A binder for this site on the hydrogenase maturation protease from Dehalococcoides faces a problem of mixed chemistry. The target's largely helical surface sets nonpolar M55 and L111 and aromatic Y114 among charged residues such as D56, D59, E107 and K113. Covering nonpolar groups is generally favorable, whereas burying a charge without a partner is costly.

The target sequence is: MFFNPGDESPKPILVLGTGNILLSDEGAGVRCVERLSRFPVPEDVELYDGGTAAMDLLDVISGREKMFILDAVHGGDEPGMIYRFRPEDIKTQPKIDISFHQMGLMEILNLAKYHDAMPKDIIIYGIQPGSMAPGFELTPAVDKAVNRVVEMMKEELGIK

We begin with this helical minibinder of 78 residues: SIEALARAVRIAAENLENFIAKVRKGSEKAREDLEDLVPTAERIAQEYKENAGDSPEAKRLYEWAKNVVEQAKELLRQ

All structures, and all verdicts on whether binding rises, falls or holds, are computed rather than measured. Each step makes one or two replacements in the best design so far, called the reference.

Step 1 is R43Y, in the binder's second helix. R43 lies against the target's M103 and forms a salt bridge with its E107. If we introduce R43Y, what we see is looser predicted binding. The variant has no reliable modelled placement, so losing the salt bridge is only a possible cause. The starting design remains the reference.

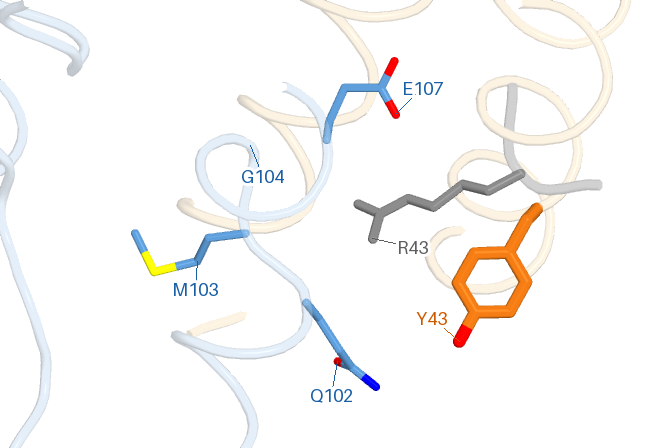
Binder replacement R43Y, with the old side chain in gray, the new one in orange, and target residues Q102, M103, G104 and E107 in blue. Each close-up shows one of several predicted models, with close polar atoms joined by dashes; the text counts only contacts that most of the models share.

Step 2 pairs A4S with I11A in the first helix. A4 touches target M55 and D56, while I11 touches target L111 and H115. If both are made, binding is likely to be poorer. No dependable complex emerges. Shortening I11 may sacrifice nonpolar contact, but the two effects cannot be separated, and neither replacement is kept.

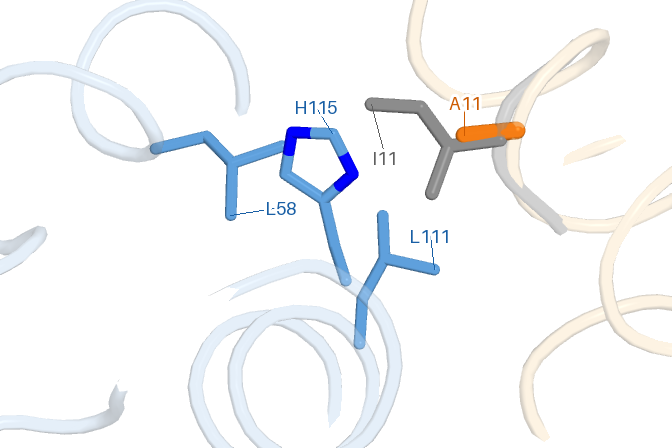
I11A overlaid on the reference pose, near target L58, L111 and H115.

Step 3 combines D36E and R43G. D36, in the second helix, hydrogen-bonds to target N110 and Y114 and pairs with K113, while R43 pairs with target E107. With these replacements, the modelled complex seems more loosely bound, and its geometry is uncertain. Glycine removes a charged side chain and tends to destabilize helices, either of which could contribute. The reference stands.

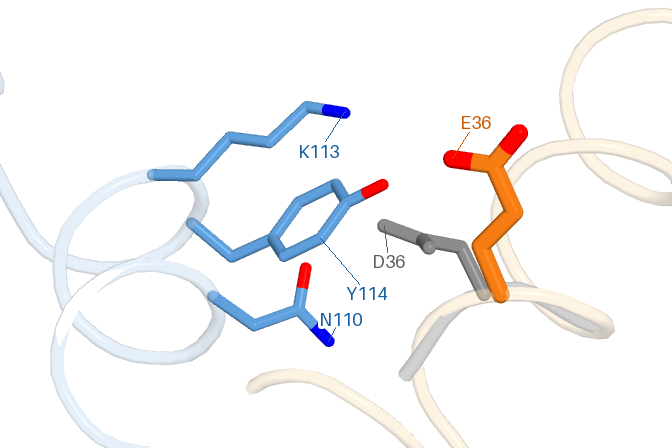
D36E overlaid on the reference pose, beside target N110, K113 and Y114.

Step 4 is L37A, at a second-helix leucine resting on target Y114. Judged against the reference, L37A confers diminished predicted binding. There is no trustworthy structure to inspect, but alanine is plausibly too short to support the tyrosine ring. L37 stays.

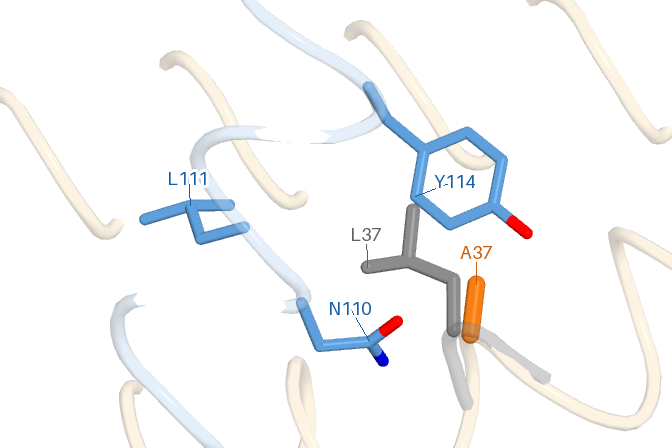
L37A superimposed on the reference pose, with target N110, L111 and Y114.

Step 5 brings F19L and T40I. F19, in the first helix, contacts target Y114. T40, in the second, touches target E107 and hydrogen-bonds to N110. The result is likely a poorer binder than the reference. Isoleucine cannot supply threonine's hydroxyl, though with paired replacements and an uncertain placement the cause remains open. Both are dropped.

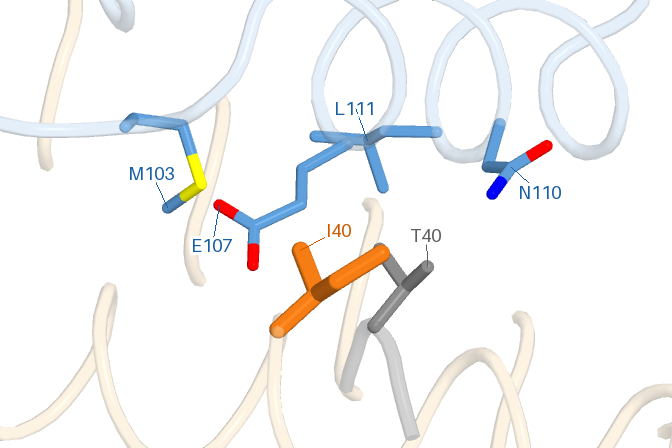
T40I among target M103, E107, N110 and L111.

Step 6 is N15I, at a first-helix asparagine that only grazes target Y114. Applied to this binder, N15I is predicted to be beneficial. I15 settles against target Y114 and H115, while contact with target L111 shifts from binder I44 to L37. A nonpolar side chain probably covers the two rings better than a polar amide does. This variant becomes the reference.

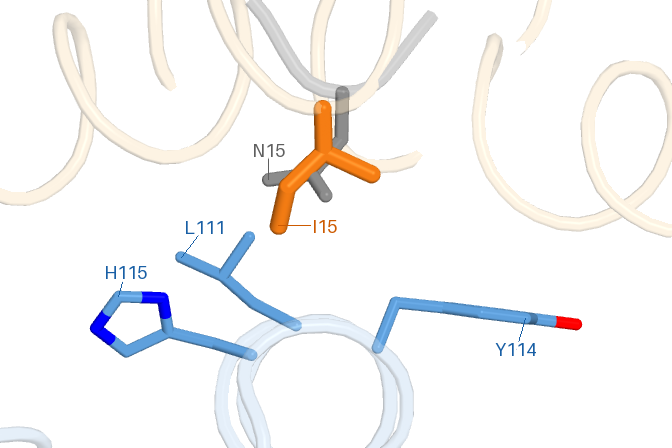
N15I beside target L111, Y114 and H115.

Step 7 joins R43Y to E47H in the second helix. R43 still pairs with target E107, and E47 has no lasting contact with the target. If we introduce both, the prediction is tighter binding. Y43 spreads over target M55, G104 and E107, H47 reaches M55, and binder A12 and I44 pick up target L111. The two rings may jointly cover M55 well enough to offset the lost salt bridge. The contrast with step 1 suggests that tyrosine depends on its context, which now includes I15 and H47. Both replacements carry forward.

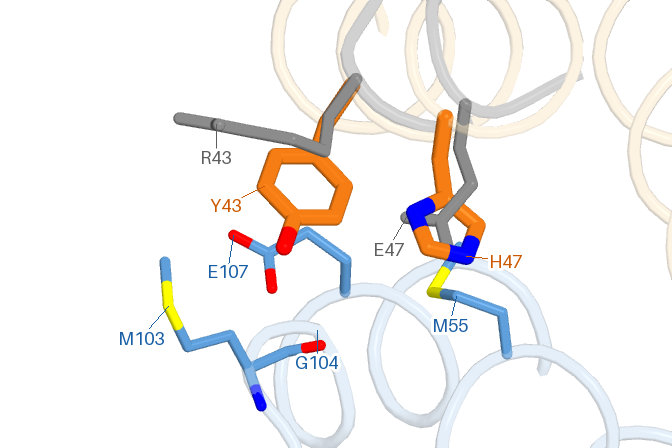
R43Y and E47H with target M55, M103, G104 and E107.

Step 8 makes Y43R and Q71E. Y43 covers target M55, G104 and E107, whereas Q71, in the third helix, makes no consistent target contact. If these are made, binding is expected to be poorer. R43 regains the E107 salt bridge but misses M55 and G104, and E71 stays unengaged. Lost coverage seems the likelier cause, although this step does not isolate it. The reference is unchanged.

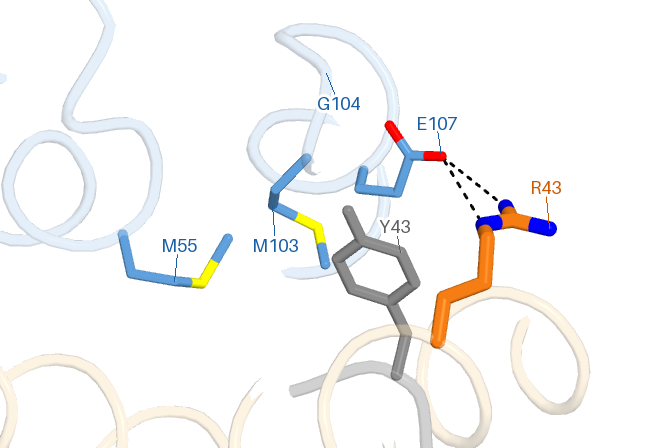
Y43R with target M55, M103, G104 and E107.

Step 9 introduces I15L and L37F. Both original residues touch target Y114, and I15 also meets H115. With this pair, the modelled complex seems more tightly bound. F37 spans target L111 and Y114, while L15 retains Y114. Elsewhere, binder T40 gains contact with target N110, and A12 loses target L111. The phenyl ring may fill the space more completely, but the gain belongs to the pair, and both enter the reference.

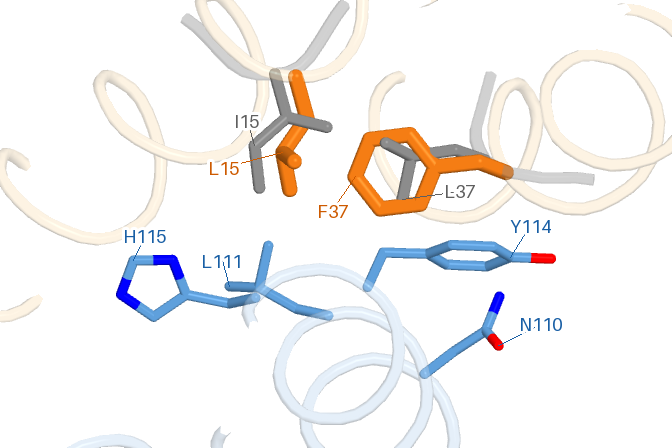
L37F and I15L near target N110, L111, Y114 and H115.

Step 10 is F37W, enlarging the ring that lies against target L111 and Y114. Compared with the reference, F37W confers greatly diminished predicted binding. No convincing bound arrangement is found, perhaps because the indole is too bulky for this space. F37 is retained.

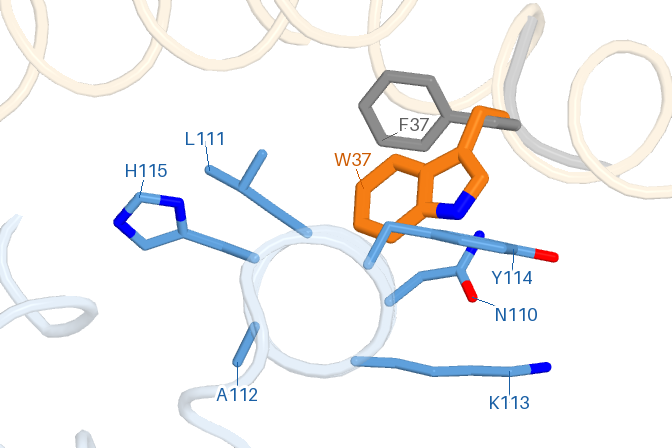
F37W overlaid on the reference pose, alongside target residues N110 through H115.

Step 11 makes D33W and I44Y in the second helix. D33 touches target Y114, and I44 touches target L111. The variant is likely a far poorer binder than the reference. It cannot be placed reliably on the target. Either large ring could crowd the interface, and neither is kept.

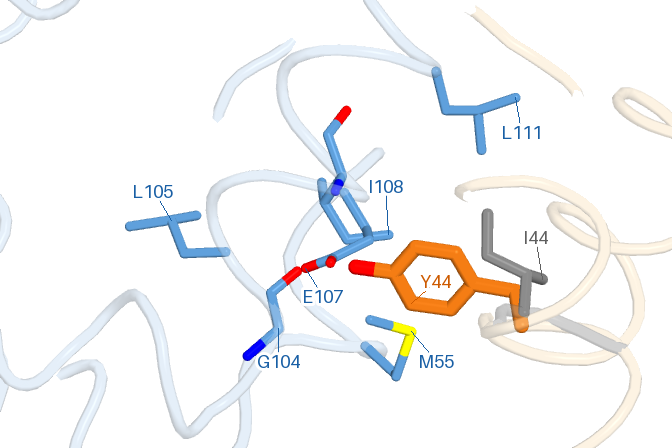
I44Y superimposed on the reference pose, among target M55, G104, L105, E107, I108 and L111.

Step 12 combines D36E and Y43I. D36 engages target N110, K113 and Y114, while Y43 covers target M55, G104 and E107. Applied here, the pair is predicted to be detrimental to binding. E36 preserves the hydrogen bonds but loses the K113 salt bridge, and I43 reaches only E107. Either loss could matter, even though binder A4 gains contact with target D56. The reference holds.

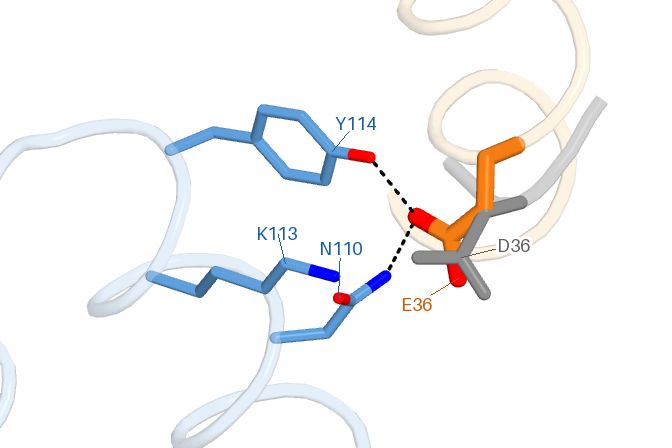
D36E beside target N110, K113 and Y114.

Step 13 is Y43R alone, again removing the ring from target M55, G104 and E107. If we introduce it, we see looser computed binding. The E107 salt bridge returns and binder S1 and A4 gain contacts, but positions 5, 43 and 47 all lose target M55. In this background, tyrosine's coverage appears to be worth more than arginine's charge pairing. Y43 stays.

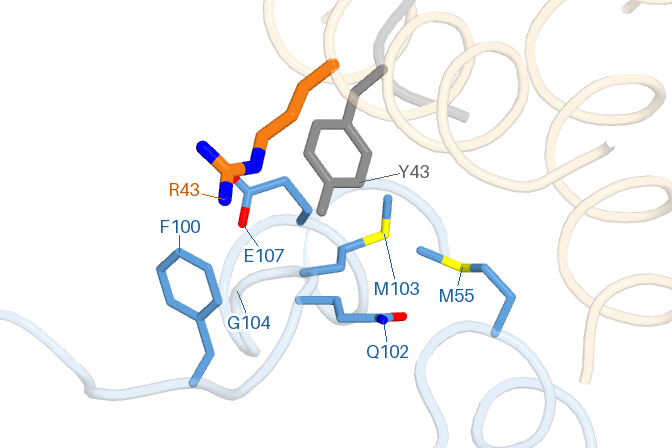
Y43R surrounded by target M55, F100, Q102, M103, G104 and E107.

Step 14 pairs L15V with I44N. L15 rests on target Y114, and I44 on target L111. If both are made, binding is likely to be much poorer. The modelled placement is unreliable, but a polar asparagine would plausibly be an unfavorable neighbor for L111. Both are discarded.

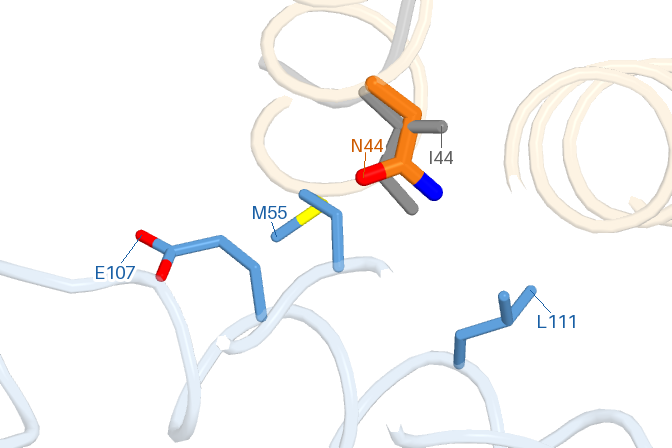
I44N overlaid on the reference pose, near target M55, E107 and L111.

Step 15 pairs L15V with S1R. L15 contacts target Y114, and the backbone of S1, at the binder's N-terminus, hydrogen-bonds to target D56. With these replacements, the predicted complex seems more loosely bound. V15 still meets Y114, but R1 only brushes target A53 and D56, and binder D36 loses its salt bridge to target K113. These polar losses may explain the decline. The steeper fall in step 14, which shares L15V, points toward I44N as especially costly. We keep the reference.

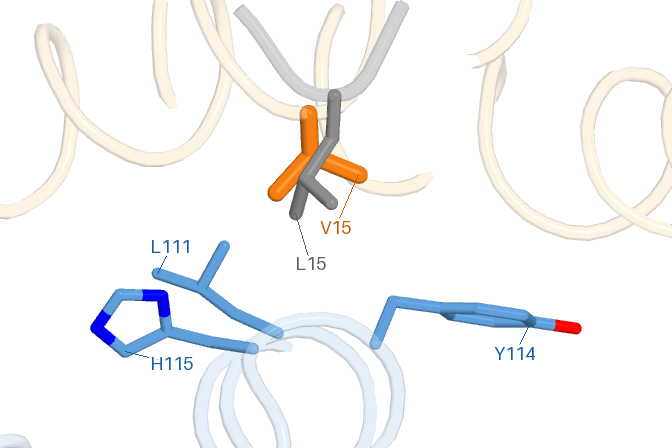
L15V near target L111, Y114 and H115.

Step 16 makes A8V and F19M in the first helix. A8 scarcely reaches target L111, and F19 lies against target Y114. Judged against the reference, the pair confers improved predicted binding. V8 nestles among target L58, I108 and L111, while M19 maintains contact with Y114. Filling a nonpolar hollow with valine is a plausible explanation, though methionine may also contribute. Both are adopted.

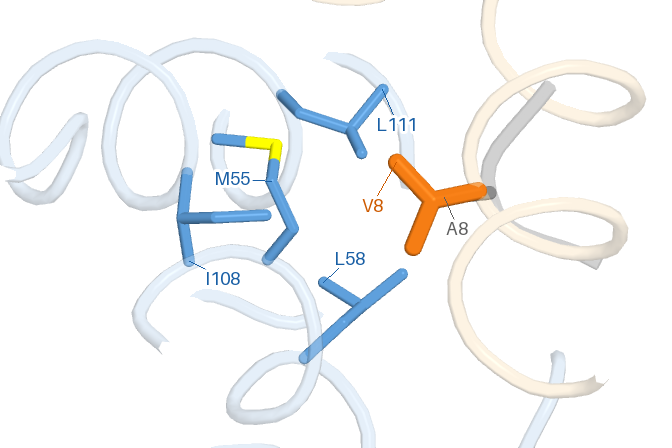
A8V among target M55, L58, I108 and L111.

The best design overall comes from step 16. It carries A8V, N15L, F19M, L37F, R43Y and E47H, has a confidently modelled interface, and is predicted to bind far better than the starting design.

Its sequence is: SIEALARVVRIAAELLENMIAKVRKGSEKAREDLEDFVPTAEYIAQHYKENAGDSPEAKRLYEWAKNVVEQAKELLRQ

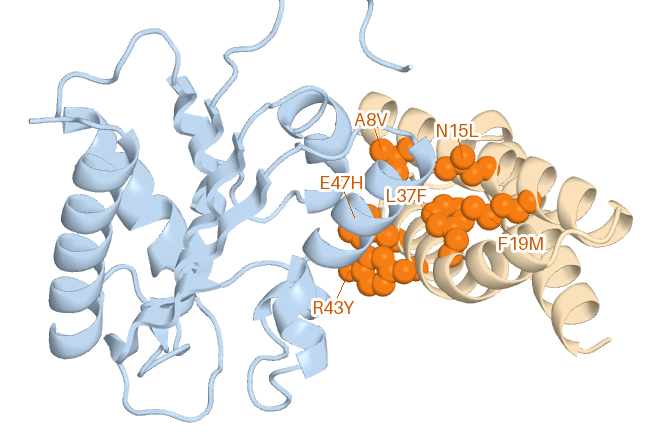
The whole final complex, with the target in pale blue, the binder in pale orange, and side chains that differ from the start as orange spheres.

For this target, the predictions favor two helices presenting closely fitted nonpolar side chains, supported by polar partners. Around target L58, I108 and L111, that means a compact valine at binder position 8, with phenylalanine at 37 and isoleucine at 44 also covering L111. Target Y114 and H115 are served by F37 and nonpolar residues at 11, 15 and 19. Near target M55, tyrosine at 43 is favored in designs that also carry histidine at 47.

The favored designs preserve the polar links from binder D36 to target K113 and Y114, from T40 to target N110, from R7 to target D59, and from the S1 backbone to target D56. The predictions argue most directly against alanine or tryptophan at 37, and against restoring arginine at 43 once H47 is present. Less directly, because the evidence comes from paired replacements, they discourage shortening I11, lengthening D36, placing a large ring at 33, and putting a polar or bulky side chain at 44.